The target is a bacterial PqqD family peptide modification chaperone.

Target sequence: MGKLTRNPSVNWRVETHREERALEALLDPEREGEDLETGTVGTVTLLSDGVMHQLNLMGGEIWKLCDGSLDRNGILDSLMQTFEADRQTVKEDLDEFLSDMIRRGLMHEGK

Starting nanobody, numbered sequentially along the chain like the target: QVQLQESGGGLVQAGGSLRLSCAASGNVNIRRRMGWYRQAPGKEREFVAAITGGFELEYADSVKGRFTISRDNAKNTVYLQMNSLKPEDTAVYYCASYNERYWGQGTQVTVSS

Predicted structure:
Amino acid sequence: MGKLTRNPSVNWRVETHREERALEALLDPEREGEDLETGTVGTVTLLSDGVMHQLNLMGGEIWKLCDGSLDRNGILDSLMQTFEADRQTVKEDLDEFLSDMIRRGLMHEGK
Amino acid sequence: QVQLQESGGGLVQAGGSLRLSCAASGNVNIRRRMGWYRQAPGKEREFVAAITGGFELEYADSVKGRFTISRDNAKNTVYLQMNSLKPEDTAVYYCASYNERYWGQGTQVTVSS
Repeated sequence: MGKLTRNPSVNWRVETHREERALEALLDPEREGEDLETGTVGTVTLLSDGVMHQLNLMGGEIWKLCDGSLDRNGILDSLMQTFEADRQTVKEDLDEFLSDMIRRGLMHEGK
Repeated sequence: QVQLQESGGGLVQAGGSLRLSCAASGNVNIRRRMGWYRQAPGKEREFVAAITGGFELEYADSVKGRFTISRDNAKNTVYLQMNSLKPEDTAVYYCASYNERYWGQGTQVTVSS
């Protein structure tokens, strides 16, 4: 089970105001707003080869967790502690996301 | 036969909003990169927005801040919320799958001034 590490040549930043809003929306059980878009608002911005990519709240958390300390199961476990979502759905999304990021050279999965 | 089916287009006044839907058949993996493209009469097809793994979002500069891409795994559907529409957004909008192997038939969006 390989550990996931961000490619250190990729610059990134947290969009703190957007992240705060996304977290407030996530934790508000009374929201009936059309604007509860934890999945649709970019909270982390990646800069690679002059291209900007945005990750939403959960994607940003995954990116932060990829510091070389966790394998895929460790990342999944951490997400389940933060987000109330179906574990199998998150696992399938995580696996495709990580595979895509590795294919693009934005992350490395060890041995 | 139809792998991707767009809907939600129509005629709208400038400044208005529309929400496009892209329903995917079961053999299309919407967890991979899914995108929206558009083509205005006499122009090349251009990229609008994409979502990858449910976590990564991409937008063309011309639509940033106005358009939002999203996904609903349970419905196997990708959405494009279009706000603050302008006449220059008038086009046929297409949904496309990973590697652009599958394309929908397109849905017409017309923004009147």

All structures and binding effects described here are computed predictions, and none has been measured.

## Design 1: positions 53, 55, 57 and 59

What does G53A/F55E/L57F/Y59N do to the nanobody's second binding loop, CDR2? It is expected to hurt binding. The substitutions remove two aromatic rings, introduce another, and add a negative charge and a methyl group. The model cannot place either this variant or the starting nanobody reliably on the target, so contacts offer no explanation. The starting sequence remains the running best.

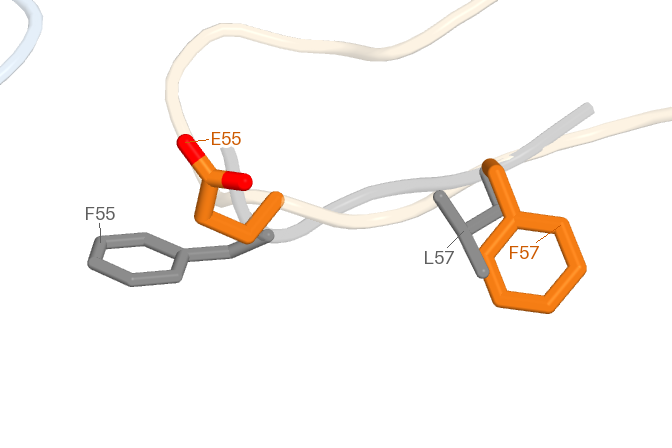
F55E and L57F, with the old binder overlaid on the new pose and no target residue near enough to draw; in the close-ups, old side chains are gray, new ones orange and target residues blue. Dashes in these pictures mark polar contacts in a single prediction; only those that persist from model to model count as bonds in the text.

## Design 2: positions 58 and 59

How does E58I/Y59K fare, trading an acid and an aromatic ring in CDR2 for a hydrophobic branch and a base? Predicted affinity falls relative to the start. The loop becomes more positive, but the binding geometry is still uncertain and the cause cannot be traced. Neither substitution is kept.

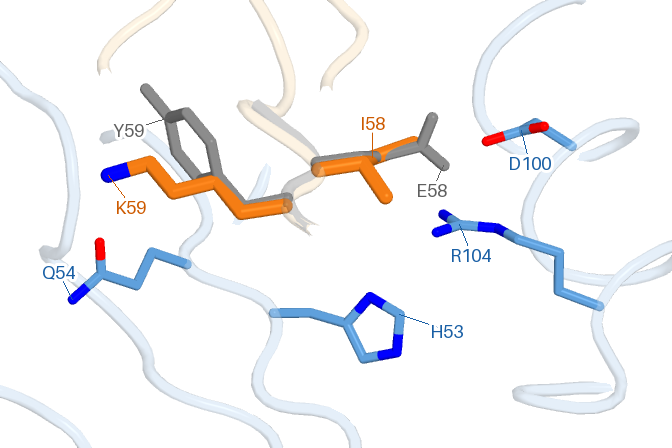
E58I and Y59K near target H53, Q54, D100 and R104, with the old binder overlaid on the new pose.

## Design 3: positions 53 and 57

What about enlarging two CDR2 residues with G53A/L57Y? The pair is predicted to be tolerated, with little change either way. The added methyl group and phenol ring do not give the nanobody a well-defined position on the target, and the starting sequence stays.

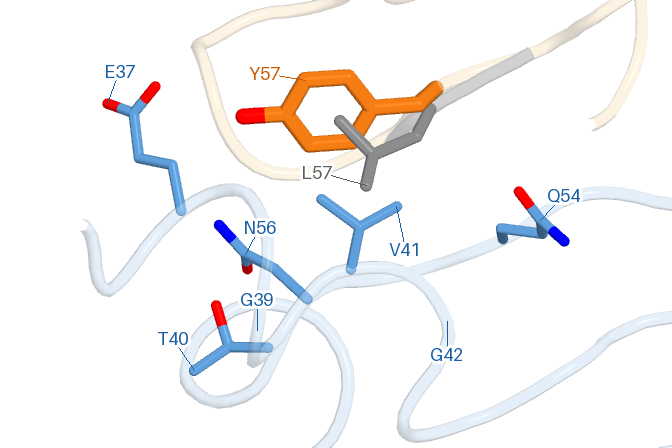
L57Y with target E37, G39, T40, V41, G42, Q54 and N56.

## Design 4: positions 55, 59 and 98

What happens when F55E/Y59R/Y98E turns three aromatic residues, two in CDR2 and one in CDR3, into charged ones? This design is less likely to bind, by the model. Charged groups are costly to bury without a partner, but with no dependable pose that explanation is only a guess. The substitutions are dropped.

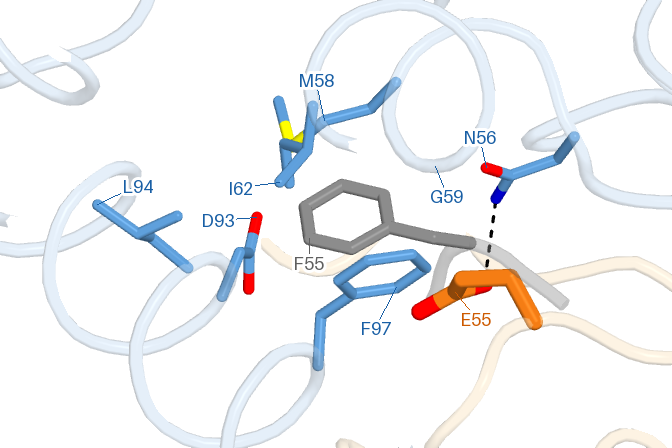
F55E with target N56, M58, G59, I62, D93, L94 and F97.

## Design 5: positions 55, 57 and 59

How does CDR2 take F55M/L57K/Y59W, which brings two flexible chains and a larger ring? The combination is expected to reduce affinity. The placement is again too uncertain to show why, and the start remains the running best.

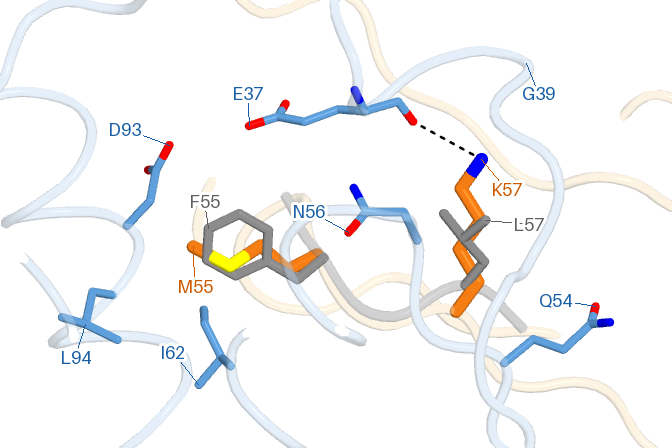
F55M and L57K with target E37, G39, Q54, N56, I62, D93 and L94.

## Design 6: positions 52 and 54

What comes of T52V/G54N, also in CDR2? Predicted affinity rises sharply, and the model now settles on a pose. Binder V52, with a methyl group where threonine had a hydroxyl, rests against target F97. Binder N54 hydrogen-bonds to target D93 and makes a backbone hydrogen bond with target N56.

In this pose, binder residues 55, 57 and 59 pair backbone to backbone with target N56, Q54 and M52, as if adding a strand to the target's sheet. A greasier residue beside F97 and an amide beside D93 plausibly favor this arrangement, though their contributions cannot be separated. Both enter the running best.

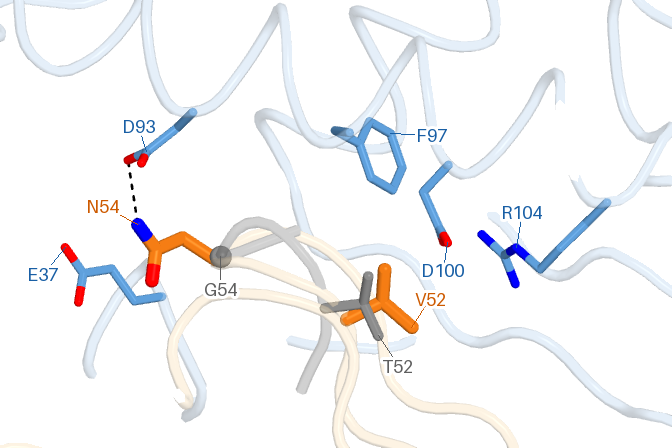
T52V and G54N with target E37, D93, F97, D100 and R104.

## Design 7: positions 55 and 56

What is the effect of shrinking two CDR2 neighbors with F55V/E56D? Predicted affinity stays about level. Binder F55 reaches target M58, G59, I62, D93, L94 and F97. Valine retains M58, G59, F97 and the backbone bond to target N56. Binder D56 still touches target H53, L55 and F97, but gives up glutamate's salt bridge to target R104 and sits near the acidic target D100.

The phenyl ring's reach and that salt bridge therefore look dispensable, unless new contacts compensate, such as the hydrogen bond from binder N54 to the backbone of target L36. Design 6 remains the running best.

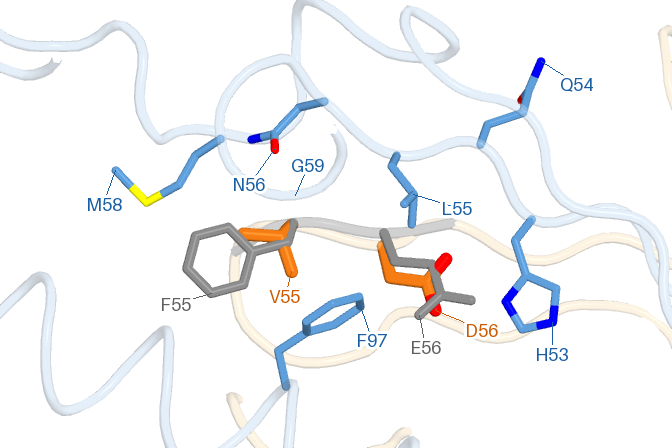
F55V and E56D with target H53, Q54, L55, N56, M58, G59 and F97.

## Design 8: positions 57 and 58

How does L57F/E58Q affect the paired strand? It is predicted to be damaging. Binder F57 keeps its backbone bond to target Q54, but lies against target G39, T40 and N56 instead of V41. Binder Q58 only leans on target H53, whereas glutamate also hydrogen-bonds to it, touches target V51 and forms a salt bridge with target R104. Either the shifted packing or the lost polar contacts could be responsible. The pair is set aside.

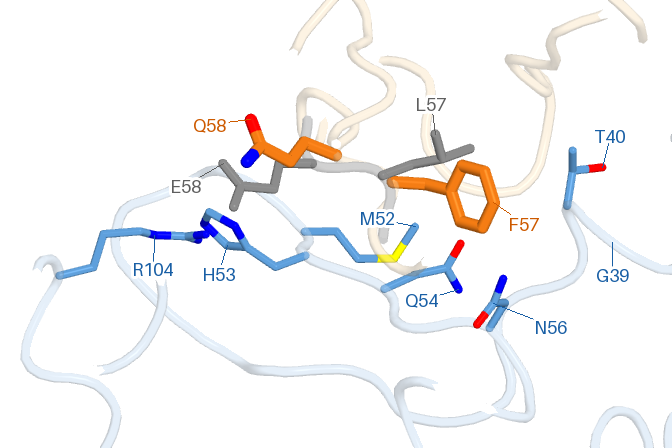
L57F and E58Q with target G39, T40, M52, H53, Q54, N56 and R104.

## Design 9: positions 32 and 99

What follows from R32G/N99S, in CDR1 and CDR3? Predicted affinity drops steeply, and the pose becomes unreliable. In the running best, binder R32 lies against target E96 and forms a salt bridge with it, while binder N99 just grazes target R103. Removing the arginine seems the likelier cause, although it is not tested alone. Neither change is kept.

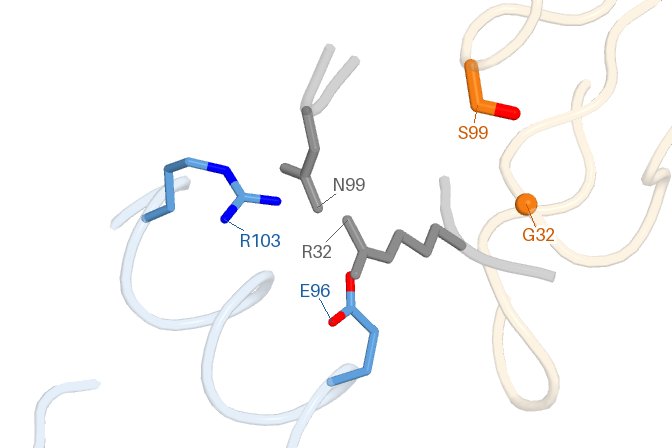
R32G and N99S with target E96 and R103.

## Design 10: positions 32, 33 and 54

Where does R32L/R33E/N54F leave the interface? The design is far less likely to bind, by the model, which can no longer position it with confidence. Leucine cannot replace binder R32's salt bridge to target E96, and phenylalanine lacks the amide that binder N54 offers target D93. R33E might seem sensible, since binder R33 is near target R103 and R104, but the same target helix also carries the acidic D93, E96 and D100. Design 6 stands.

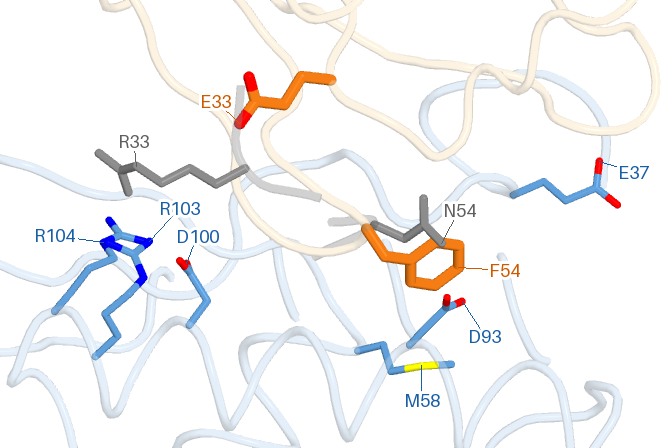
N54F and R33E with target E37, M58, D93, D100, R103 and R104.

## Design 11: positions 31, 55, 59 and 98

What does R31K/F55P/Y59F/Y98L do across the three loops? It is expected to hurt badly, and no trustworthy pose remains. Lysine preserves the charge that binder R31 presents to target D93, phenylalanine preserves the ring lying on target M52 and Q54, and binder Y98 has only glancing contacts to lose. Proline is the main suspect: it has no backbone NH and fits strands poorly, yet replaces a residue that pairs with target N56. All four are discarded.

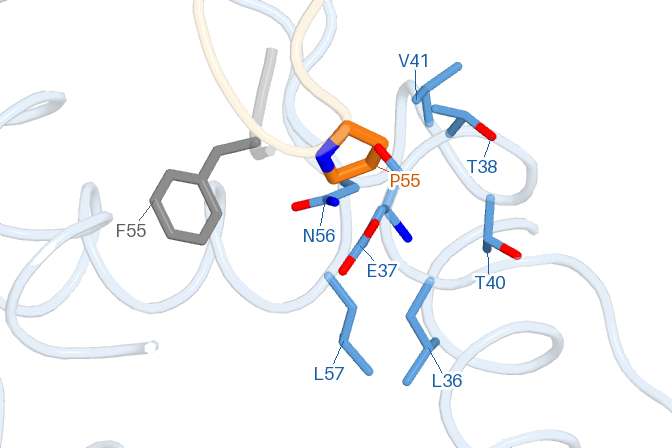
F55P with target L36, E37, T38, T40, V41, N56 and L57, with the variant overlaid on the earlier design's pose.

## Design 12: positions 31, 56, 57 and 98

And how does R31K/E56D/L57Y/Y98I compare? It is expected to enhance affinity greatly. Binder K31 forms salt bridges with target E92 and D93, where arginine engages only D93, and it also touches target E96. Binder Y57 keeps leucine's contact with target V41 and the backbone bond to Q54, and extends to target N56. Binder D56 again forgoes the salt bridge to target R104, while binder I98 makes no lasting contact. Nearby, binder N29 gains a hydrogen bond to target E96.

Better engagement of the acidic helix and the tyrosine's broader surface are plausible reasons, but no single substitution can be credited. All four join the running best.

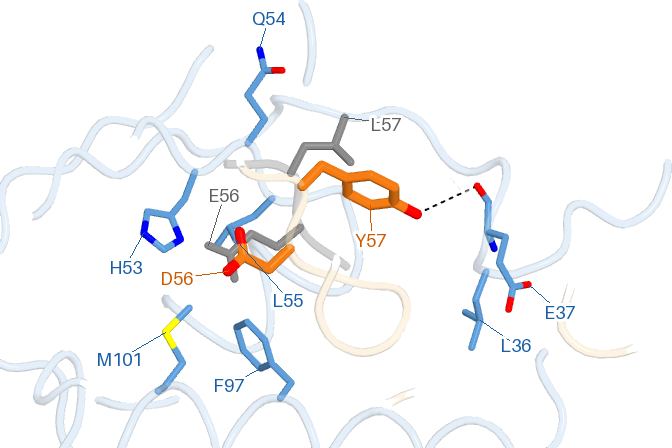
E56D and L57Y with target L36, E37, H53, Q54, L55, F97 and M101.

## Design 13: positions 33, 54 and 56

What is the result of R33Y/N54A/D56E? Predicted affinity falls a long way. Binder Y33 hydrogen-bonds to target E96 but abandons arginine's contacts with target D100 and R104. Binder A54 keeps the backbone bond to target N56 and touches D93 in place of E37. Binder E56 regains the salt bridge to target R104 while losing touch with F97.

Binder N29 also lets go of target E96, and binder K31 loses its salt bridge to target E92, suggesting that CDR1 sits less well on the helix. Design 12 remains the running best.

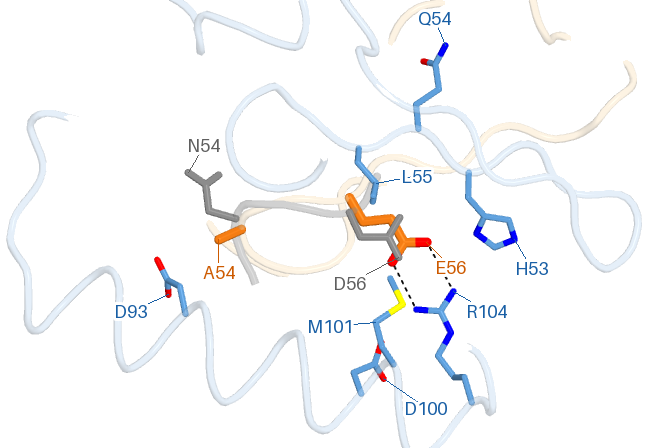
D56E and N54A with target H53, Q54, L55, D93, D100, M101 and R104.

## Design 14: positions 29, 52, 55 and 59

How does the nanobody respond to N29Q/V52N/F55Y/Y59T? The set is predicted to be severely damaging, leaving the pose unresolved. Glutamine lengthens the side chain that hydrogen-bonds to target E96, and asparagine replaces the valine resting on target D100. Tyrosine adds a hydroxyl to a ring nestled among target M58, I62, L94 and F97, and threonine removes the ring covering target M52. Putting polar groups into nonpolar contacts may be the problem. None is carried forward.

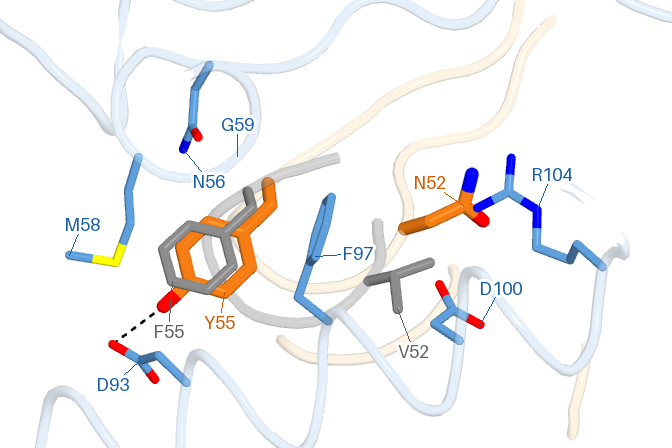
F55Y and V52N with target N56, M58, G59, D93, F97, D100 and R104.

## Design 15: positions 31, 55 and 58

What does K31R/F55V/E58Q bring? It is expected to help, making this the new running best. Binder R31 forms salt bridges with target E37 and D93, instead of E92 and D93. Binder V55 reaches less far than phenylalanine but holds target N56, M58, G59 and F97. Binder Q58 hydrogen-bonds to both target D100 and R104, whereas glutamate pairs with R104 at the price of a like charge near D100. Binder R33 gains a salt bridge to target D100 as well.

A neutral amide plausibly suits a spot between opposite charges. Still, E58Q also appears in the less favorable design 8, so its value may depend on its neighbors.

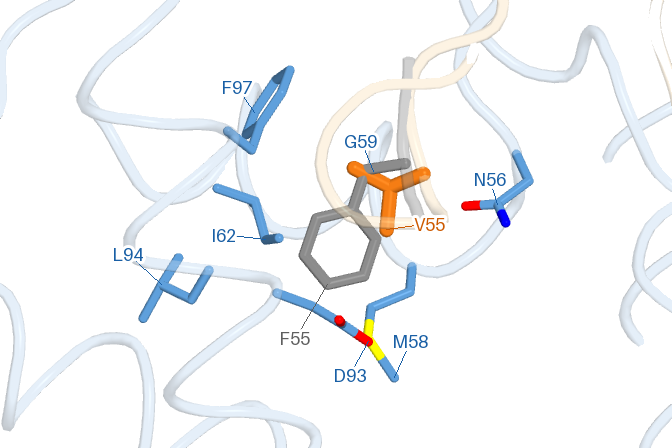
F55V with target N56, M58, G59, I62, D93, L94 and F97.

## Design 16: positions 32, 33 and 53

What happens with R32Y/R33G/G53Y? It is expected to reduce affinity heavily. Binder Y32 lies against target E96, and binder Y53 against target E96, F97 and D100, where the old residues make only light contact. But binder G33 loses arginine's salt bridge to target D100 and the backbone bond to E96. The hydrogen bonds from binder Q58 to target D100 and from binder N99 to target E96 disappear too. Extra aromatic surface apparently cannot replace this polar network, and the substitutions are dropped.

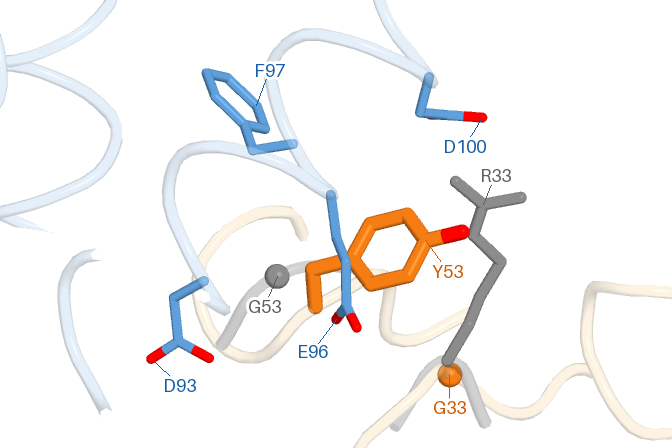
G53Y and R33G with target D93, E96, F97 and D100.

## Design 17: positions 32 and 57

How does R32Y fare when paired with Y57I? Predicted affinity again falls sharply. Binder residue 32 only brushes target E96 in either form, though its charge is gone and neighboring R33 loses its backbone bond to E96. Binder I57 keeps the strand pairing with target Q54, but lacks tyrosine's contact with target V41 and its hydrogen bond to the backbone of target E37. Either substitution could account for the loss, and design 15 stays.

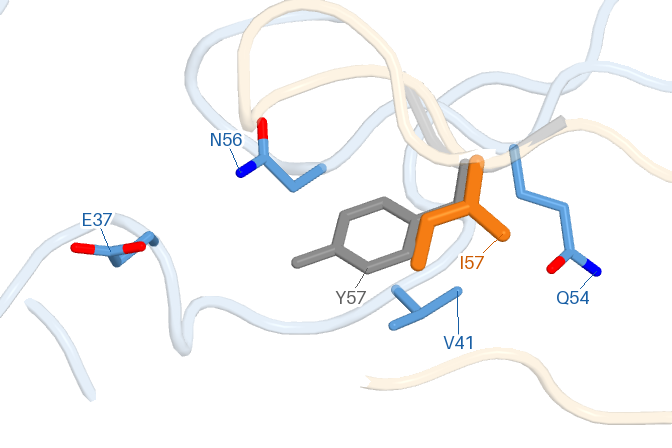
Y57I with target E37, V41, Q54 and N56.

## Design 18: positions 53, 55, 56 and 99

What does G53H/V55T/D56E/N99H do? The design is much less likely to bind, by the model, and has no well-defined placement. Histidine at binder position 53 may crowd target D93, E96 and F97, while threonine brings a hydroxyl toward target M58 and F97. Glutamate lengthens the side chain beside target H53, and the other histidine replaces an asparagine bonded to target E96. The individual effects cannot be untangled, and none of these changes is kept.

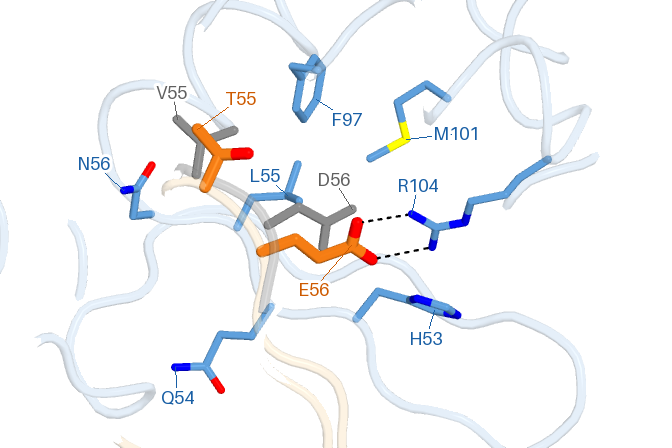
D56E and V55T with target H53, Q54, L55, N56, F97, M101 and R104.

## What the predictions favor

The best design overall is design 15, which carries T52V/G54N/F55V/E56D/L57Y/E58Q/Y98I. It has a confidently modelled interface and is predicted to bind far better than the start.

Final sequence: QVQLQESGGGLVQAGGSLRLSCAASGNVNIRRRMGWYRQAPGKEREFVAAIVGNVDYQYADSVKGRFTISRDNAKNTVYLQMNSLKPEDTAVYYCASINERYWGQGTQVTVSS

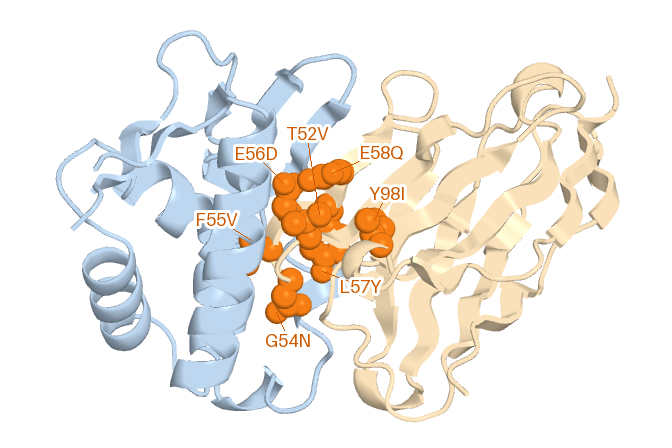
The final complex, with the target in pale blue, the binder in pale orange and the side chains that differ from the start as orange spheres.

The predictions favor a binder that lays CDR2 along the target's exposed strand, with binder residues 55, 57, 59 and 61 pairing with the backbone of target N56, Q54, M52 and G50. Position 55 suits a nonpolar side chain, valine or phenylalanine, against target M58, G59 and F97. The best design has valine at 52, aspartate at 56 beside target H53, and tyrosines at 57 and 59 covering target V41 and M52. Framework residues F47 and K64 add contacts with target V51 and M52.

Around this strand, the target's acids favor basic and amide partners. Binder R31 and R71 form salt bridges with target E37, R31 also with D93, and R33 with D100. Binder N54, Q58 and N99 hydrogen-bond to target E37, D100 and E96, respectively, with Q58 also reaching R104.

The predictions disfavor replacing binder R32, R33, N54 or Y59, adding bulk at G53, and putting proline or polar groups at 55. Because every design changes several residues at once, these are recurring patterns rather than isolated effects.